Nanobody design against a Roadblock/LAMTOR2 domain-containing protein

The target is a Roadblock/LAMTOR2 domain-containing protein from Myxococcota, possibly a single domain of it.

Target sequence: MSIDGLQADSSADRRIRRSSDPLVALHYQLSSTRARGEVDAIVLADPSGVVVAGAGSWPVCEELAAYAPLLADGAWASLSDAVSSRVELLRREVEVRAVSVAGQEVLLCARRQRREEERHGEGVSRDLEQAAAGVTRILSAAA

Starting nanobody, numbered sequentially along the chain: EVQLVESGGGVVQPGGSLRLSCVASRIIGTLLDMAWYRQTPGNQRDWLATIGWSGRTKYADSVKGRFTVSRDNAKNTVYLQMNSLRPEDTALYYCRDNFYDYWGQGTLVTVSS

A model of the two together, with the target as the first chain:
């Protein structure tokens, strides 16, 4: 039978969509957020600093992901001068949100399109809150 | 602007305990790297404890073993549990968001007979 599992169960269609979608859904969420124009790079990183999903220049996404745990946990003062200086510069250019859902911990990190803007620009903050909510929904459904 | 609001201060006897809370007055996401400080009149704010998003903690020697910082990410709240309080712990206690450099208004703790 060429279409057994898909036609026999509409719940199977939802399960297939959920199981096939989570990484794709994350990339789509971040691409949609970046397309709003307030950030030029946005990444979801695991607690070890590895990219889970991203949008924008990949080298920028990899750097944001690598530094996100340091930005979130604040232990950089005891690190090398070079790392500490980079963290201080990044802290002024990026926004970070933490997401804890279904036993997973991830960091959403984005670089503002206009770096000289106030760190609390309403557009960037709204976009990041919406992105974090989208990430939460995707990860909750995949669990 | 994110503002932080401390609560839980009060008057206690030596040897007593208090638990302070710190919440963001606006929702902007999970609090990240947070710290507690205290200040007596005429002096600079003294760092007491730091807690990162993952729950990693660090303490000033003066409060190790007596104070415990903790967090509840579901409530977006950071706590300072203060045990075995002494008269020299009397101060205005502040929480700080180390990522954004925001301070709360402070909550007063008085330890006296």
């Amino acid at each position: 039978m060429s279409i057994d599992g898909l036609q026999a169960d509409s719940s199977a269609d939802r399960r297939i969509r959920r199981s096939s979608d989570p990484l794709v859904a994350l990339h789509y969420q971040l691409s949609s957020t970046r397309a709003r124009g307030e950030v030029d790079a946005i990444v979801l990183a695991d607690p070890s600093g590895v990219v889970v999903a991203g949008a924008g220049s990949w080298p920028v996404c990899e750097e944001l992901a690598a530094y996100a745990p340091l930005l979130a946990d604040g232990a950089w003062a005891s690190l090398s001068d070079a790392v500490s200086s980079r963290v201080e510069l990044l802290r002024r250019e990026v926004e970070v949100r933490a997401v804890s859902v279904a036993g997973q911990e991830v960091l959403l990190c984005a670089r503002r399109q206009r770096r000289e803007e106030e760190r609390h620009g309403e557009g960037v903050s709204r976009d990041l809150e919406q992105a974090a909510a989208g990430v939460t929904r995707i990860l909750s459904a995949a669990a | 602007e994110v503002q932080l609001v401390e609560s839980g201060g009060g008057v206690v006897q030596p040897g007593g305990s208090l638990r302070l809370s710190c919440v963001a007055s606006r929702i902007i996401g999970t609090l990240l790297d947070m710290a507690w400080y205290r200040q007596t009149p005429g002096n600079q704010r003294d760092w007491l404890a730091t807690i990162g998003w993952s729950g990693r903690t660090k303490y000033a020697d003066s409060v190790k073993g007596r104070f415990t910082v903790s967090r509840d990410n579901a409530k977006n709240t950071v706590y300072l549990q203060m045990n075995s309080l002494r008269p020299e712990d009397t101060a205005l206690y502040y929480c700080r968001d180390n990522f954004y450099d925001y301070w709360g208004q402070g909550t007063l703790v008085t330890v006296s007979s």

All structures here are computed rather than measured, so every effect on binding should be read as a prediction.

Trial 1. G29M puts a long side chain on a CDR1 glycine that only grazes the target's R97. The binder with G29M is predicted to badly underperform the incumbent, the best design so far, which here is the starting nanobody. No reliable binding pose emerges. Glycine allows backbone shapes that other residues resist, and CDR1 may need one to seat the neighbouring I28 and T30 against the target.

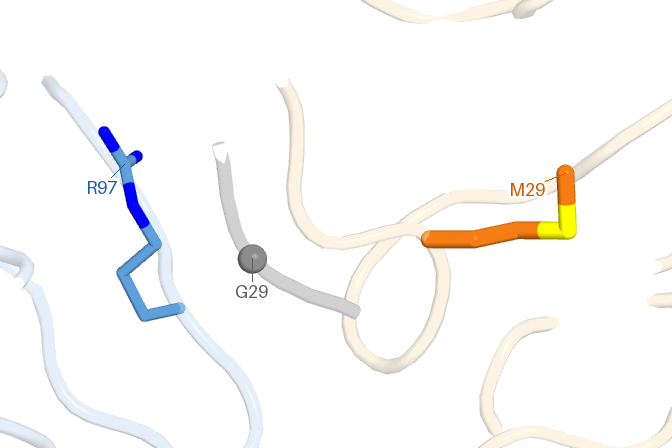
G29M near the target's R97, overlaid on the earlier design's pose, with the old side chain in gray, the new one in orange and target residues in blue. These views use one predicted model apiece and draw its polar contacts as dashes; only those that persist from model to model count as bonds in the text.

Trial 2. W53Y in CDR2 is combined with Y102Q in CDR3. W53 rests against the target's A72, A98, E105 and L107, while Y102 lies against the target's H120 and hydrogen-bonds to it. The variant's predicted binding is about on par with that of the incumbent, which stays in place. Y53 keeps the old contacts except L107. Q102 has no lasting partner, and the binder's F99 and Y100 let go of the target's R119 and H120, respectively. A smaller aromatic ring seems acceptable at 53, although the two substitutions could be offsetting each other.

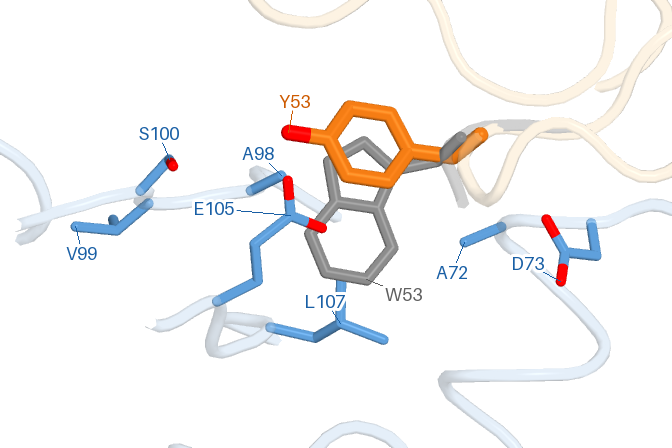
W53Y with the target's A72, D73, A98, E105 and L107.

Trial 3. G52R replaces a CDR2 glycine that lightly brushes the target's A72 and D73. Given G52R, the variant is expected to fall far short of the incumbent in binding the target. The modeling finds no convincing complex. Arginine could in principle pair with the acidic D73, but the binder's backbone runs close to the target here and probably leaves no room for it.

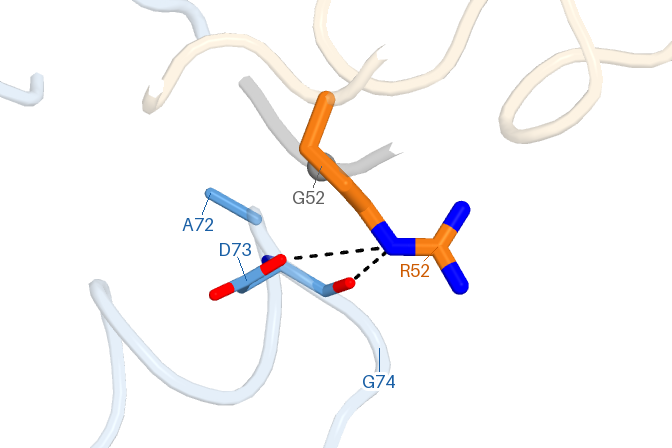
G52R with the target's A72, D73 and G74.

Trial 4. N98D and Y100K both alter CDR3. N98 has only marginal contact with the target's R91, whereas Y100 hydrogen-bonds to the target's E95 and R97 and leans on E95, R119 and H120. Modeled together, the substitutions appear to impair binding severely. The variant has no dependable pose. Losing the well-connected tyrosine and placing a positive charge near two target arginines is a plausible cause, but this trial cannot separate it from N98D.

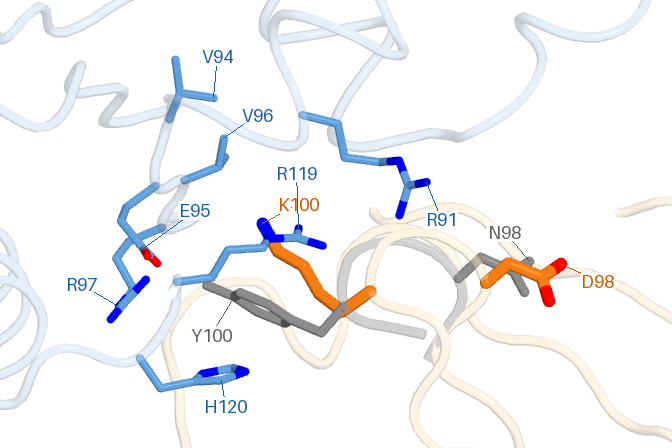
Y100K and N98D, overlaid on the earlier design's pose, with target residues including R91, E95, R97, R119 and H120.

Trial 5. Y100F keeps the CDR3 ring that sits among the target's E95, R119 and H120, and removes only its hydroxyl. Next to the incumbent, the Y100F variant is predicted to bind much worse. It cannot be placed on the target with confidence. Phenylalanine has no way to make the side-chain hydrogen bonds to the target's E95 and R97, which suggests that these help anchor the loop.

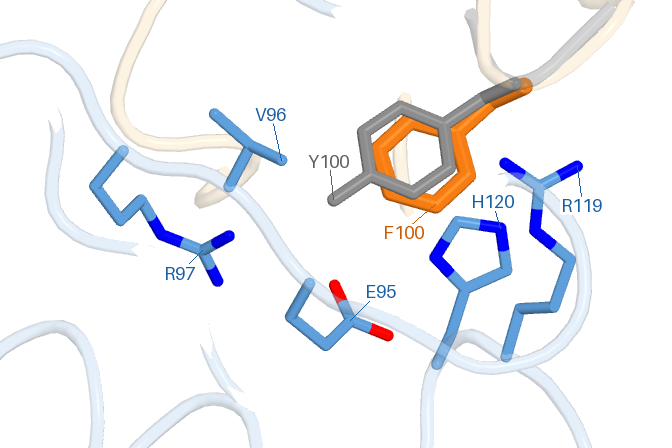
Y100F, overlaid on the earlier design's pose, with the target's E95, V96, R97, R119 and H120.

Trial 6. N98D is now tried alone, turning the CDR3 amide at the fringe of the target's R91 into an acid. The binder with N98D underperforms the incumbent by a wide predicted margin. No trustworthy complex results, so this substitution could by itself account for trial 4. The faint original contact does not explain the loss, though the asparagine may help hold CDR3 in shape.

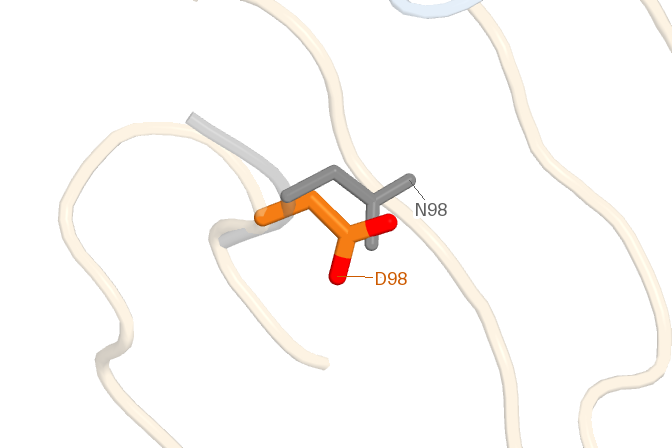
N98D, with no target residue close enough to be drawn.

Trial 7. D33N makes the opposite exchange, acid to amide, in CDR1. D33 lies against the target's D73 and G74 and shares a backbone hydrogen bond with its A72. The variant's computed binding is stronger than that of the incumbent, and D33N is carried forward. N33 retains those contacts and adds a hydrogen bond to the backbone of D73, while the binder's T50, R56 and K58 come to rest against the target's W76. The amide probably helps by removing a negative charge beside D73 and supplying a hydrogen-bond donor, letting CDR2 settle closer.

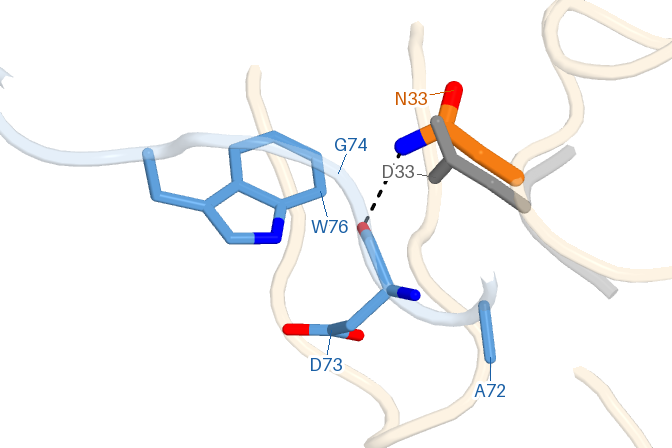
D33N with the target's A72, D73, G74 and W76.

Trial 8. W53F and F99L shrink an aromatic residue in each of CDR2 and CDR3. In the incumbent, W53 covers the target's A72, A98 and E105, and F99 nestles against its L71, R91 and V96. With both substitutions, the variant is expected to fall well below the incumbent in binding. Its position on the target is unresolved. Leucine may fill the greasy patch at L71 and V96 less well than a flat ring, but either change could be responsible.

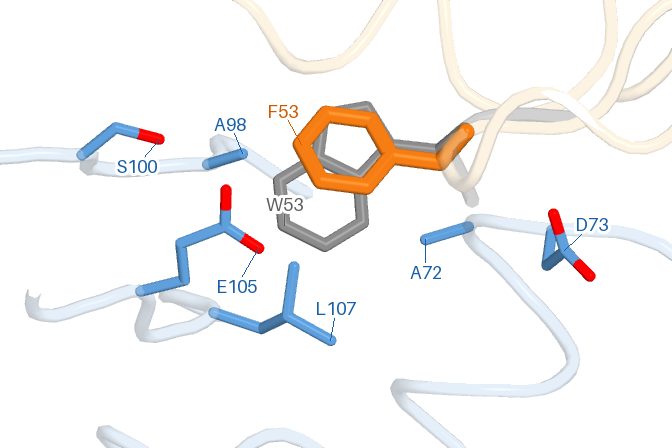
W53F, overlaid on the earlier design's pose, with target residues including A72, D73, A98, E105 and L107.

Trial 9. I51M swaps a branched CDR2 side chain, at the very edge of the target's W76, for a flexible one. In the model, I51M appears to weaken binding sharply. No credible pose is found, and so slight a contact does not explain why. This position usually faces a nanobody's core, so the isoleucine may be bracing CDR2.

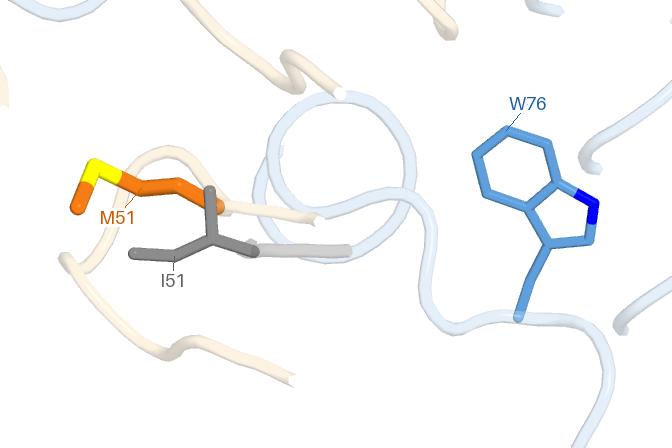
I51M with the target's W76.

Trial 10. N33Y in CDR1 comes with G52S in CDR2. N33 hydrogen-bonds to the target's backbone at A72 and D73, and G52 skims the target's D73 and W76. Compared with the incumbent, this variant is predicted to bind far more weakly. The complex becomes too uncertain to read. Both substitutions add bulk around D73, and the tyrosine also gives up the amide gained in trial 7, so either or both may be at fault.

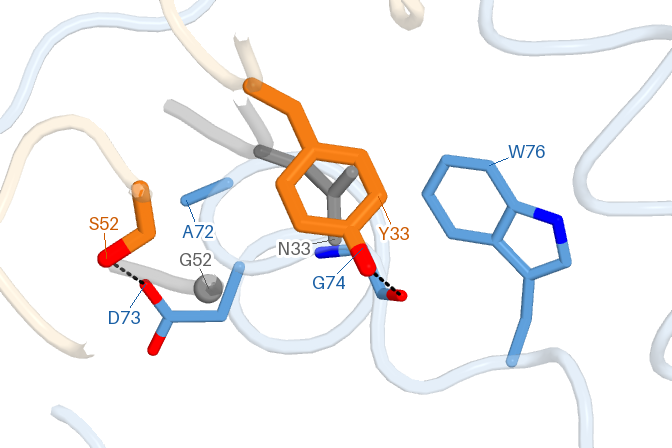
N33Y and G52S with the target's A72, D73, G74 and W76.

Trial 11. L32F enlarges the CDR1 leucine that fits against the target's A72 and V96. The binder with L32F is predicted to trail the incumbent badly. It adopts no well-defined pose. The leucine bridges a target helix and strand, and a rigid ring is probably the wrong size or shape for that space, despite being hydrophobic too.

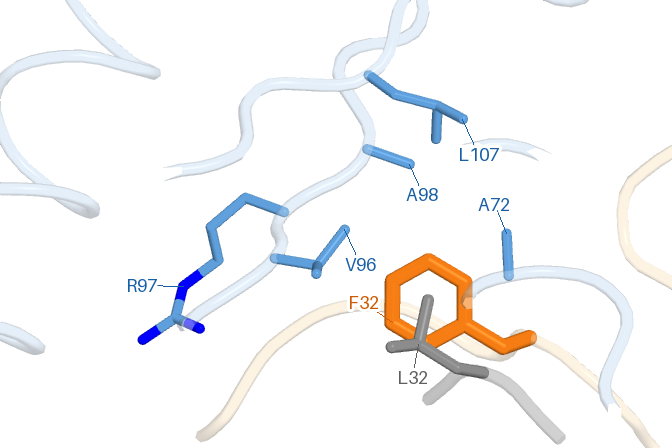
L32F with the target's A72, V96, R97, A98 and L107.

Trial 12. T57R puts a long, positive side chain on a CDR2 position that hardly reaches the target's W76. The modeled binding of the T57R variant is much weaker than that of the incumbent. R57 finds no consistent partner. The binder's W53 picks up the target's P47, but F99 loses its backbone hydrogen bond to the target's R119, and Y100 and Y102 no longer lie against its H120. These distant changes suggest that the nanobody tilts at the expense of CDR3, though the contacts do not show why.

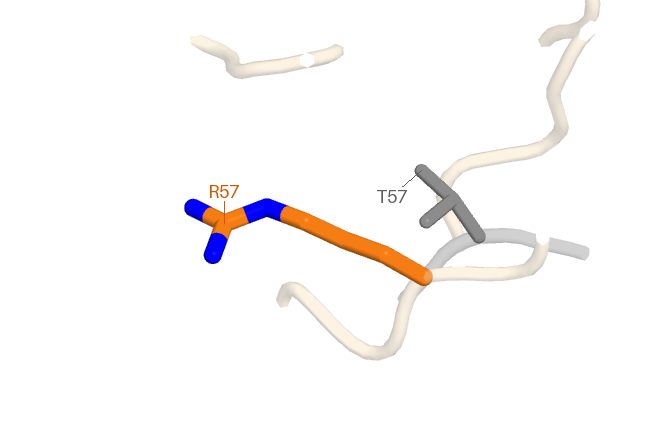
T57R, with no target residue near enough to be drawn.

Trial 13. R56F in CDR2 is paired with F99I in CDR3. R56 forms a salt bridge with the target's D73 and lies along its W76, while F99 contacts the target's L71, R91 and V96. Given these substitutions, the variant is expected to bind far less well than the incumbent. No reliable arrangement is obtained. Phenylalanine cannot keep the salt bridge, and position 99 loses its ring as it did in trial 8, but the two effects cannot be told apart.

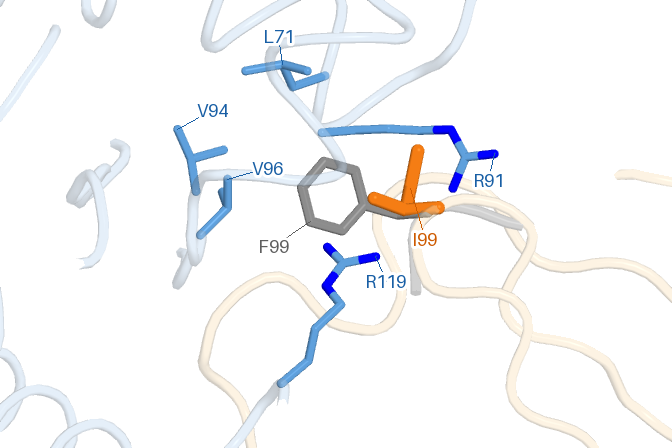
F99I, overlaid on the earlier design's pose, with the target's L71, R91, V94, V96 and R119.

Trial 14. I51Y and T57M enlarge two CDR2 residues that each have only glancing contact with the target's W76. When modeled, the pair appears to damage binding greatly. There is no convincing pose from which to read new contacts. Both positions have already fared poorly with single substitutions, which hints that their branched side chains support the shape of CDR2.

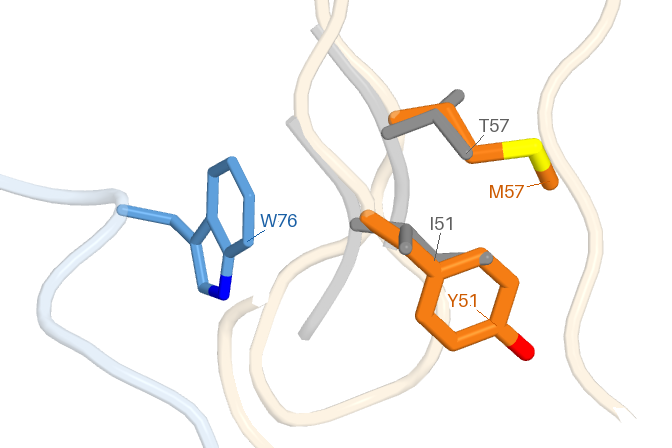
T57M and I51Y, overlaid on the earlier design's pose, with the target's W76.

Trial 15. T30S removes a methyl group in CDR1, and W53F reduces the ring in CDR2. T30 touches the target's R97 and A98 and hydrogen-bonds to the backbone of A98, while W53 lies over the target's A72, A98 and E105. Next to the incumbent, this variant is predicted to bind better, and both substitutions are carried forward alongside D33N. S30 keeps the hydrogen bond and the R97 contact but no longer presses on A98. F53 holds the tryptophan's contacts and also reaches the target's L107. Two smaller residues may fit more comfortably around A98, although neither can be credited alone. The result also makes F99L the likelier source of the loss in trial 8.

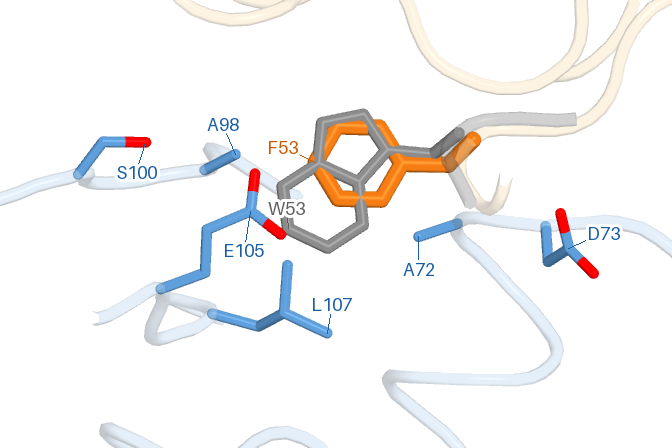
W53F with target residues including A72, D73, A98, E105 and L107.

Trial 16. S54Y replaces a CDR2 serine that hydrogen-bonds to the target's D73 through both its backbone and its hydroxyl. The binder with S54Y is predicted to underperform the incumbent heavily. Y54 spreads over the target's P47, P69, D73 and L107, but keeps only the backbone bond to D73. Elsewhere, the binder's I27 and I28 lose their backbone hydrogen bonds to the target's R97, and F99 loses its bond to R119. The large ring probably levers the nanobody out of position, costing more than the added surface returns.

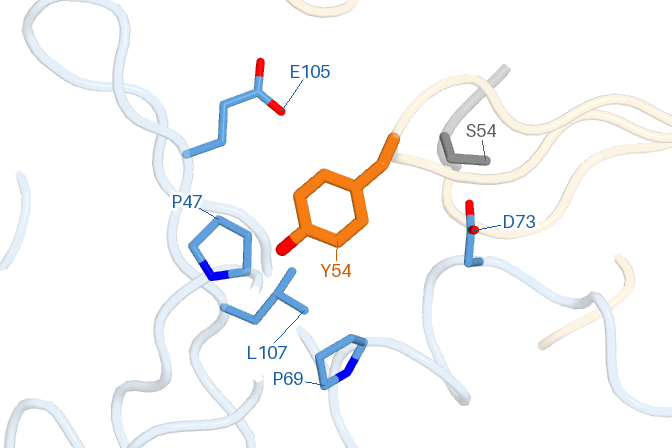
S54Y with the target's P47, P69, D73, E105 and L107.

Trial 17. N33D restores the original acid in CDR1, where the amide hydrogen-bonds to the backbone of the target's D73. The variant's predicted binding is weaker than that of the incumbent, so N33 stays. D33 keeps the backbone bond to the target's A72 and the contacts with D73 and G74, but the extra hydrogen bond disappears, and the binder's T50, R56 and K58 withdraw from the target's W76. This mirrors trial 7 and supports the inference that a neutral donor suits the spot.

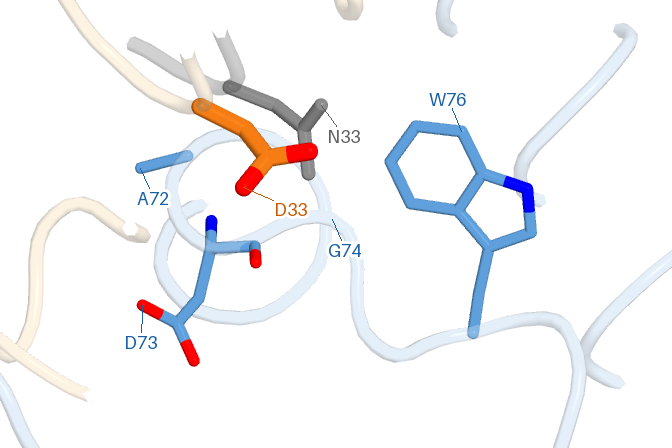
N33D with the target's A72, D73, G74 and W76.

Trial 18. G52N adds a modest polar side chain to the CDR2 glycine that just meets the target's D73 and W76. Given G52N, the variant is expected to fall far behind the incumbent in binding. The model settles on no clear pose. Together with the arginine and serine variants, this suggests that position 52 lacks space for a side chain or needs glycine's backbone freedom.

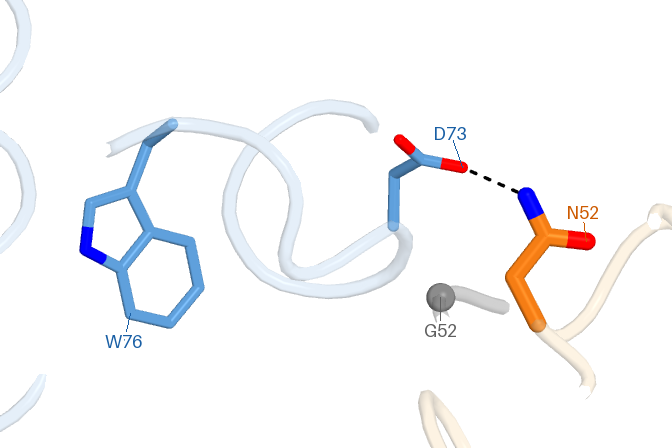
G52N with the target's D73 and W76.

The best design overall is that of trial 15, carrying T30S, D33N and W53F. It is predicted to bind far better than the starting nanobody, with moderate confidence in the modeled interface.

Final sequence: EVQLVESGGGVVQPGGSLRLSCVASRIIGSLLNMAWYRQTPGNQRDWLATIGFSGRTKYADSVKGRFTVSRDNAKNTVYLQMNSLRPEDTALYYCRDNFYDYWGQGTLVTVSS

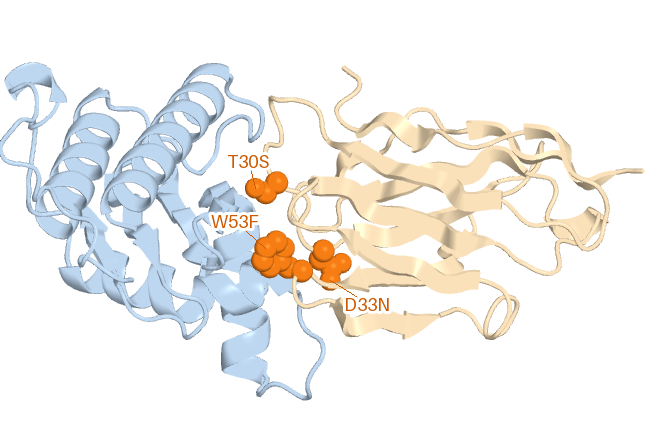
The whole final complex, with the target in pale blue, the binder in pale orange and the side chains that differ from the start as orange spheres.

Around the target's A72, D73 and W76, the predictions favor a close fit with well-placed hydrogen-bond donors. On the binder, that means a neutral amide at 33, a small hydroxyl at 54 and glycine at 52, with R56 supplying a salt bridge to D73. For the target's hydrophobic surfaces they favor leucine at 32, a compact aromatic ring at 53 and, less certainly, phenylalanine at 99.

Along the target strand from E95 to A98, the favored binder uses the backbones of I27 and I28, a small hydroxyl at 30 and the tyrosine hydroxyl at 100. Its R26 and D101 add salt bridges, to the target's E129 and to its R91 and R119 respectively, though neither position was varied.

The predictions disfavor an acid at binder positions 33 or 98, side chains on G29 or G52, bulky rings at 32 or 54, and removal of the Y100 hydroxyl. They also favor leaving I51 and T57 alone, since a residue that scarcely contacts this target is not necessarily free to change.